Mutating a nanobody against a bacterial ABM domain-containing protein

The target was a bacterial ABM domain-containing protein, possibly a single domain of it: MNKGTITEIVEFNIMPGISDEEFIEIVNSLEEGFHKKQKGFIDTELVKGKDRQWIMIQHWESRDSVKESSRLLMREEITNDFRDMIDPKSVRMLILDKIKTWNK

The starting nanobody was: QVQLQESGGGLVQAGGSLRLSCAASGNIEDFYYVGWYRQAPGKEREFVAGIVFGRTYYADSVKGRFTISRDNAKNTVYLQMNSLKPEDTAVYYCAATDFYDTDTYWGQGTQVTVSS

The site on the target combined a helical surface, carrying Arg63, Lys67, Arg71, Arg83, Asp84, Pro88 and Lys89, with a largely hydrophobic stretch running from Val91 into the Arg92 to Ile95 strand. The nanobody's CDR1 reached Lys67, Arg71 and Met93, CDR2 lay between Arg83 and Val91, and CDR3 spanned the strand and the helix bearing Arg63.

All the structures here, and every gain, loss or lack of change, were computed rather than measured. Each mutant was compared with the parent sequence, meaning the best design up to that point. Mutations are always in the nanobody, which is numbered sequentially along its chain.

The first mutant carried p.Gly54Trp in CDR2, where the glycine only grazed target Met74 and Arg83. Predicted affinity fell. The mutant could not be placed reliably, perhaps because this part of the loop had little room for a large side chain.

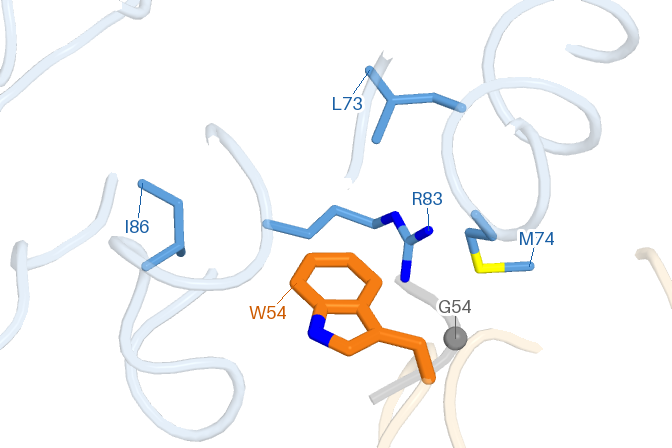
The p.Gly54Trp mutation near target Met74 and Arg83, with the old residue in gray, the new one in orange and target residues in blue. Dashes in these pictures mark polar contacts in a single prediction; the text goes by what most predictions agree on, which may be fewer bonds.

Next came p.Phe53Leu and p.Tyr57Phe in CDR2, with p.Phe99Met in CDR3. Phe53 had touched target Val10 and Val91 and made a backbone hydrogen bond to Arg83, Tyr57 had rested on Pro88 and Lys89, and Phe99 on Ser70 and Met93. The modelled interface improved, and this became the parent sequence. Leu53 kept only the hydrogen bond, and Phe57 retained the tyrosine's partners. Met99 lay against target Met93 and Ile95, pairing its backbone with that of Ile95. Elsewhere, Tyr32 reached target Arg92, while Tyr100 gained Ile95 and lost a backbone hydrogen bond to Arg63. A flexible methionine may have let CDR3 settle closer to the strand, but no single mutation could be credited.

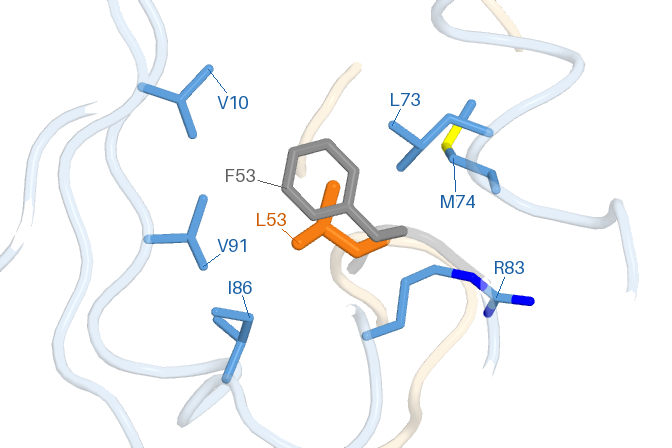
The p.Phe53Leu mutation among target Val10, Met74, Arg83 and Val91.

In CDR1, p.Tyr32Trp enlarged a ring that lay across target Val91, Arg92 and Met93. This was predicted to be deleterious. Tryptophan touched the same residues, but the nanobody's Tyr100 lost target Ile95, suggesting that the larger ring disturbed the seating of CDR3.

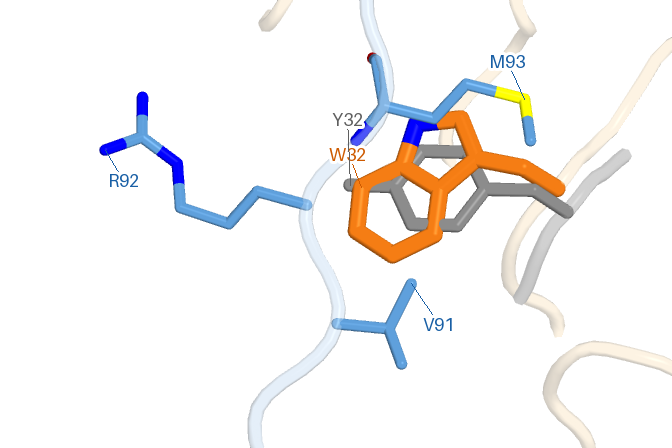
The p.Tyr32Trp mutation against target Val91, Arg92 and Met93.

The following mutant combined p.Asn27Glu, at a CDR1 residue just brushing target Arg71, with p.Val52Trp, at a CDR2 valine seated against Pro88 and Val91. Predicted affinity fell steeply. No dependable arrangement of the complex emerged. Crowding by the tryptophan was plausible, although the glutamate was never tested separately.

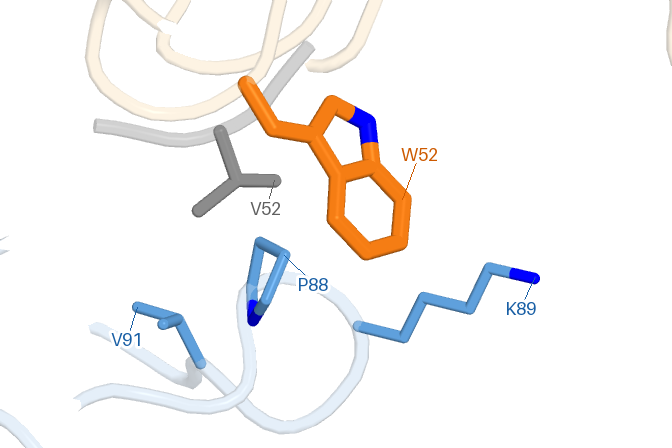
The p.Val52Trp mutation beside target Pro88, Lys89 and Val91.

With p.Tyr32Leu and p.Phe57Tyr, the ring covering target Val91 to Met93 became aliphatic, and the ring on Pro88 and Lys89 regained its hydroxyl. The pair was far inferior by the score, and its position on the target was uncertain. Since Tyr57 had made the same contacts as phenylalanine in the starting design, the loss of Tyr32 seemed the likelier cause.

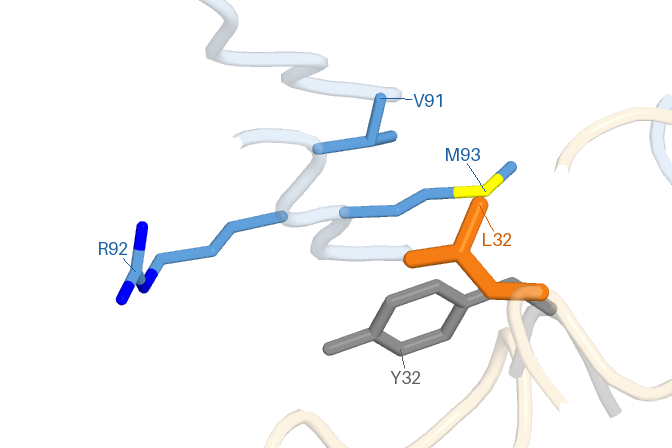
The p.Tyr32Leu mutation facing target Val91, Arg92 and Met93.

The mutation p.Leu53Tyr altered the residue making the backbone hydrogen bond to target Arg83. The modelled interface deteriorated badly, leaving no trustworthy placement. Phenylalanine had fitted here in the starting design, so a ring alone was an unlikely explanation. The hydroxyl may have been too long or too polar for the hydrophobic recess near target Val10 and Val91.

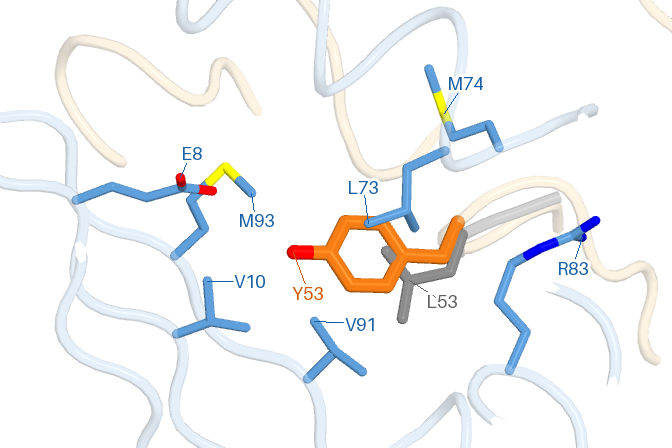
The p.Leu53Tyr mutation amid target Val10, Leu73, Met74, Arg83 and Val91.

Then p.Val52Ile, p.Arg55Thr and p.Tyr100Trp were made together. Val52 had touched target Pro88 and Val91, and Tyr100 had touched Arg63, Lys67 and Ile95. Arg55 had formed a salt bridge with target Asp84 and a hydrogen bond to Asn80, while leaning on Arg83 despite their like charges. Predicted affinity fell. Ile52 and Trp100 kept their predecessors' partners, but Thr55 reached only Pro88. Leu53 gained target Met74 and lost its bond to Arg83, and the backbone pairing of Met99 with Ile95 disappeared. The loss of polar anchors probably mattered, whichever mutation was responsible.

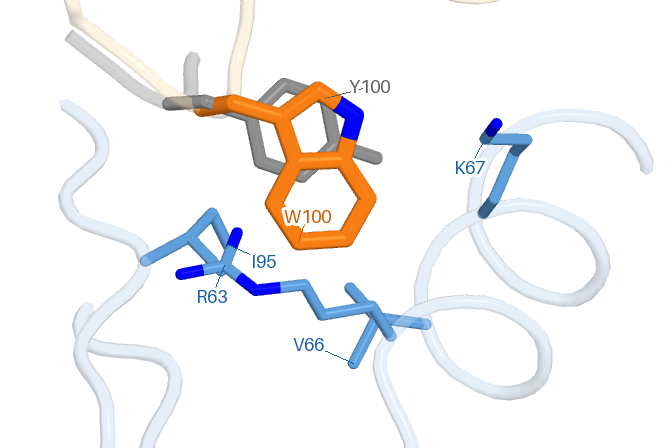
The p.Tyr100Trp mutation near target Arg63, Lys67 and Ile95.

On its own, p.Tyr32His put a smaller, more polar ring where tyrosine covered target Val91, Arg92 and Met93. It was predicted to be strongly deleterious, and the complex was poorly defined. Given the tryptophan result, this suggested that the patch required a ring of about tyrosine's size and character.

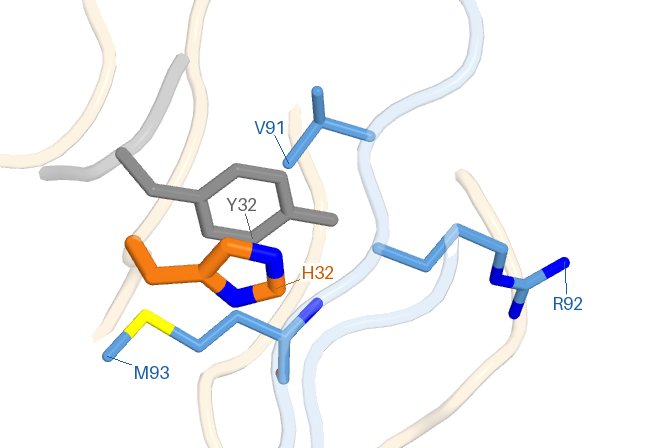
The p.Tyr32His mutation next to target Val91, Arg92 and Met93.

Another mutant paired p.Tyr32Val, at the same contact with target Val91 to Met93, with p.Arg55Trp, at the arginine engaging Asn80, Arg83 and Asp84. Predicted affinity dropped sharply. The nanobody had no convincing position on the target. Valine offered much less surface than tyrosine, and tryptophan could not form a salt bridge, so either might have been to blame.

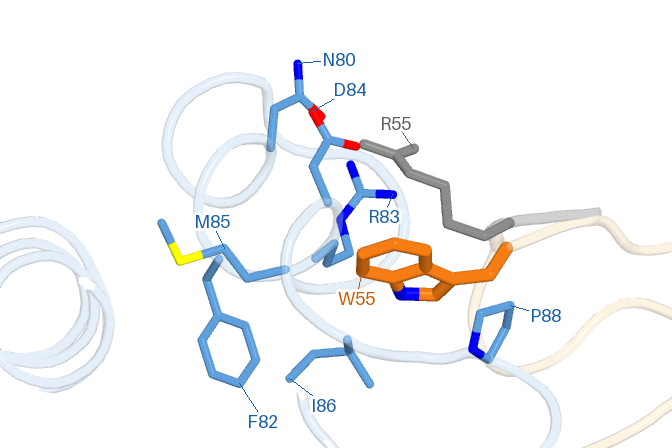
The p.Arg55Trp mutation near target Asn80, Arg83 and Asp84, with the mutant superimposed on the parent's pose.

The mutations p.Asp30Glu, p.Tyr32Ile and p.Tyr100Val were tested as a set. Asp30 had formed salt bridges with target Lys67 and Arg71, Tyr32 had covered Val91 to Met93, and Tyr100 had met Arg63, Lys67 and Ile95. This mutant was much inferior by the score and could not be docked with confidence. Replacing both rings with short, branched side chains probably removed too much packing, which obscured any effect of lengthening the acid.

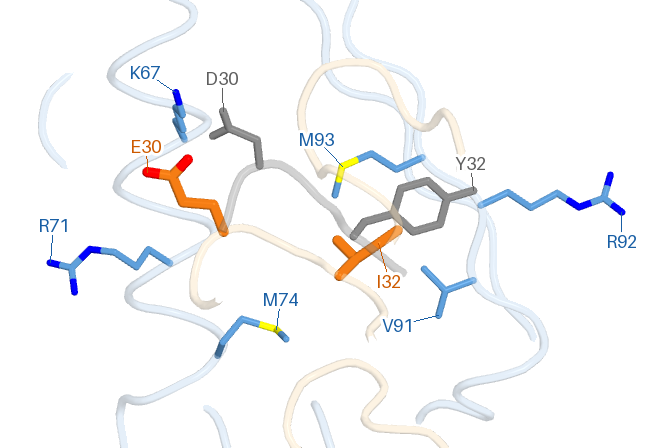
The p.Tyr32Ile and p.Asp30Glu mutations opposite target Lys67, Arg71 and Val91 to Met93.

In the next mutant, p.Tyr32Met replaced the ring on target Val91 to Met93, and p.Gly54Arg replaced the glycine skimming Met74 and Arg83. The modelled interface deteriorated greatly, with no reliable geometry left to inspect. Methionine lacked the ring's flat face, and arginine brought bulk and positive charge near target Arg83. Both were plausible liabilities.

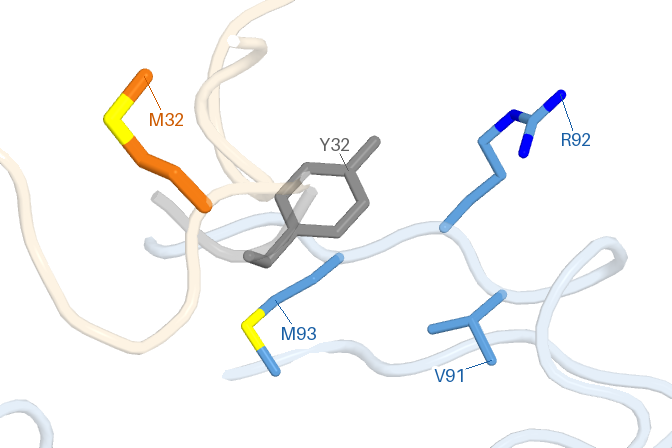
The p.Tyr32Met mutation by target Val91, Arg92 and Met93, with the mutant overlaid on the parent's pose.

The pair p.Glu29Trp and p.Asp30Tyr put aromatic residues in place of neighbouring CDR1 acids. Glu29 had lain along target Arg71 in a salt bridge, and Asp30 had bridged to Lys67 and Arg71. A large fall in predicted affinity followed. The placement became unreliable, presumably because rings could not replace the charge complementarity with this basic helix.

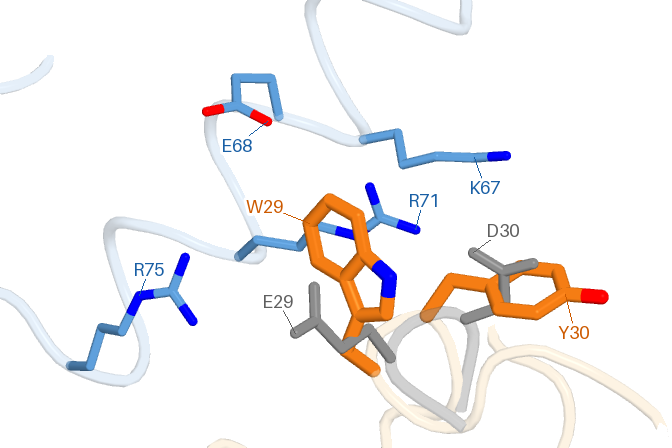
The p.Glu29Trp and p.Asp30Tyr mutations near target Lys67 and Arg71, with the mutant set on the parent's pose.

Alone, p.Asp30Phe removed the carboxylate that paired with target Lys67 and Arg71. It was inferior by the score. Phenylalanine rested against both basic side chains, while the nanobody's Tyr100 lost target Ile95. Nonpolar contact was apparently an inadequate substitute for the salt bridges.

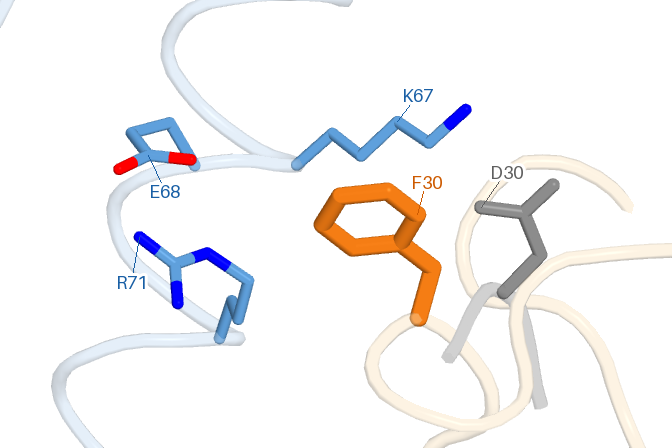
The p.Asp30Phe mutation against target Lys67 and Arg71.

Next door, p.Glu29Val replaced the acid that lay along target Arg71 and paired with its charge. This was predicted to be highly deleterious. No well-defined complex was found, which suggested that glutamate's charge, its reach, or both helped to hold CDR1 in place.

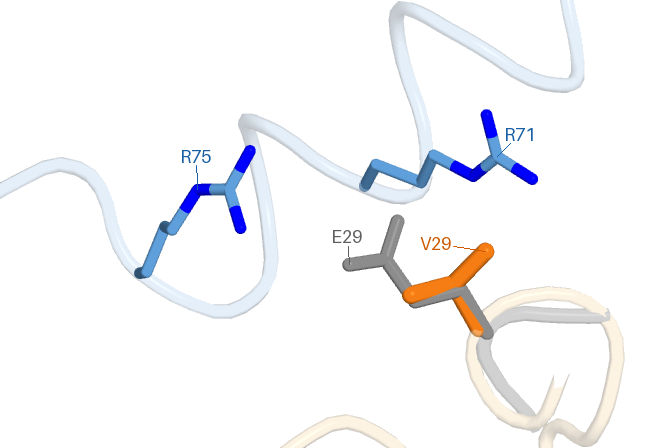
The p.Glu29Val mutation near target Arg71 and Arg75, with the mutant superimposed on the parent's pose.

With p.Asp30Ser, the partner of target Lys67 and Arg71 stayed small and polar but became neutral. Predicted affinity fell, and the nanobody's position was uncertain. As both a small and a large neutral residue had fared worse than aspartate, charge seemed to be what counted here.

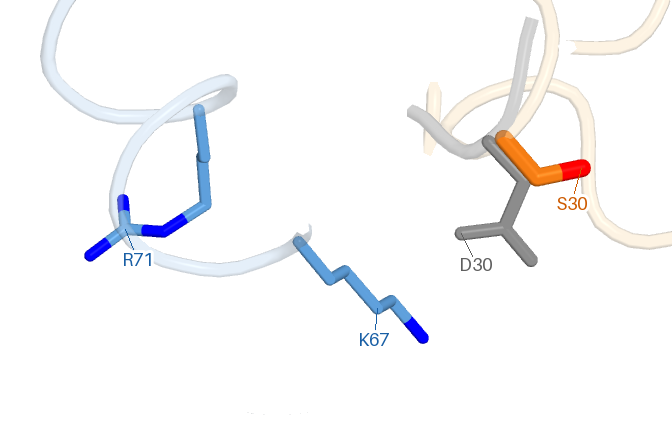
The p.Asp30Ser mutation facing target Lys67 and Arg71.

In CDR3, p.Asp101Thr changed a residue with no persistent target contact, and p.Thr102Gln changed one touching target Leu94. The pair was predicted to be beneficial and joined the parent sequence. Thr101 still had no steady partner, and Gln102 still touched Leu94. The contacts did not explain the gain, and neither mutation was tested alone.

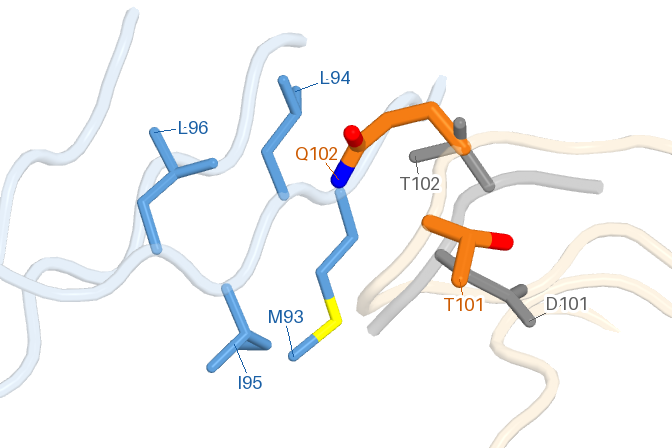
The p.Thr102Gln and p.Asp101Thr mutations alongside target Met93, Leu94 and Ile95.

The mutation p.Tyr100Phe took the hydroxyl off a ring that, in this parent, touched target Arg63 and Ile95. Predicted affinity rose, and the mutation was carried forward. Phe100 kept both partners and also reached Lys67. The plain ring may have sat more comfortably between the isoleucine and the aliphatic stems of the basic residues, with no hydroxyl to accommodate.

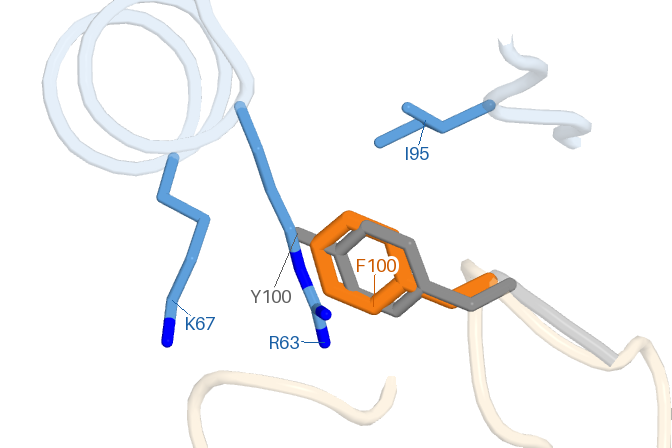
The p.Tyr100Phe mutation among target Arg63, Lys67 and Ile95.

A further mutant carried p.Tyr32Phe, p.Arg55Leu and p.Phe57Ile. The old residues had engaged target Val91 to Met93, the group of Asn80, Arg83 and Asp84, and the pair Pro88 and Lys89, respectively. The modelled interface deteriorated markedly. Phe32 retained only Met93, and Ile57 kept its predecessor's partners. Leu55 touched target Arg83, Ile86 and Pro88 but made neither the salt bridge nor the hydrogen bond, and Leu53 lost its bond to Arg83. Weaker polar anchoring and reduced coverage of the strand probably both contributed.

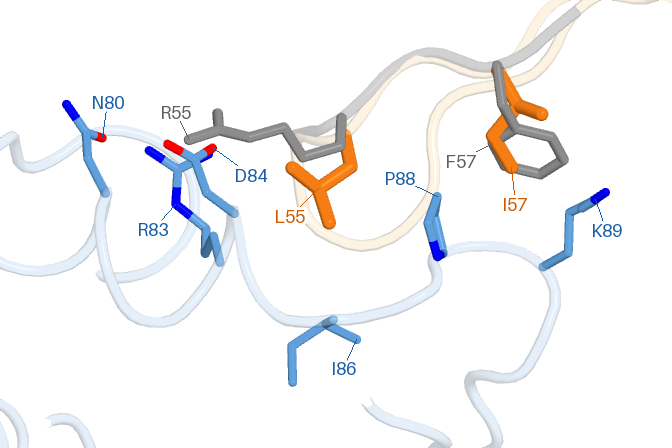
The p.Arg55Leu and p.Phe57Ile mutations near target Arg83, Asp84, Pro88 and Lys89.

By itself, p.Val52Ile added a single carbon to the side chain seated against target Pro88 and Val91. The mutant was far inferior by the score. Ile52 only skimmed Pro88. Asp30 regained a salt bridge with target Arg71 and Leu53 reached Val91, but Tyr32 lost Arg92, Arg55 lost its bond to Asn80, and Met99 lost Met93. The extra bulk seemed to shift the nanobody on the site. Isoleucine had kept valine's contacts in the earlier triple mutant, so its effect probably depended on the surrounding residues.

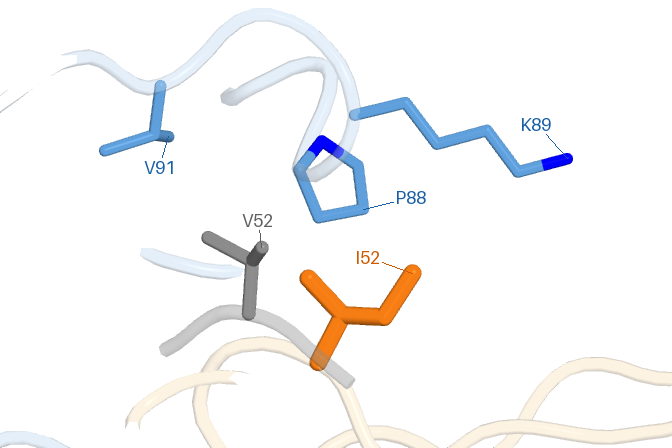
The p.Val52Ile mutation beside target Pro88, Lys89 and Val91.

The best design overall was the parent sequence that emerged from p.Tyr100Phe: QVQLQESGGGLVQAGGSLRLSCAASGNIEDFYYVGWYRQAPGKEREFVAGIVLGRTFYADSVKGRFTISRDNAKNTVYLQMNSLKPEDTAVYYCAATDMFTQDTYWGQGTQVTVSS

It also carried p.Phe53Leu, p.Tyr57Phe, p.Phe99Met, p.Asp101Thr and p.Thr102Gln, and was far superior to the starting nanobody by the score, although its modelled interface was only moderately certain. In this model, Gln102 also hydrogen bonded to the backbone of target Met93, and Leu53 leaned on Arg83. Asp30 paired with Lys67, while Glu29 lay against Arg71 without a steady salt bridge.

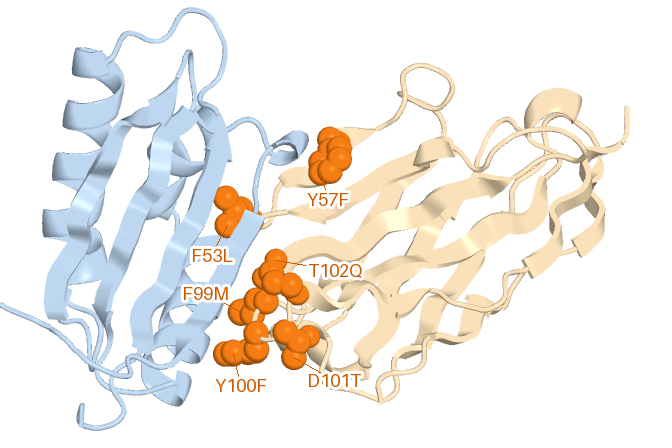
The whole final complex, with the target in pale blue, the nanobody in pale orange and side chains that differ from the start as orange spheres.

For this target, the predictions favored acids at nanobody positions 29 and 30, facing target Lys67 and Arg71, and tyrosine at 32, lying across Val91 to Met93. In CDR2 they favored a compact valine at 52 against target Pro88 and Val91, glycine at 54, and arginine at 55 to reach Asp84 and Asn80. In CDR3 they favored phenylalanine over tyrosine at 100, between target Arg63, Lys67 and Ile95. Leu53, Phe57, Met99, Thr101 and Gln102 were supported only in combination, with Met99 and Gln102 bonding to the backbone of the target strand. The support for Arg55 was likewise indirect, since it was only ever replaced alongside other residues.

The predictions argued against neutralizing the CDR1 acids, replacing Tyr32, adding bulk at 52 or 54, or placing tyrosine at 53. They generally favored close-fitting hydrophobic side chains held in place by salt bridges and backbone hydrogen bonds, and mutants that traded those polar links for more nonpolar contact fared worse.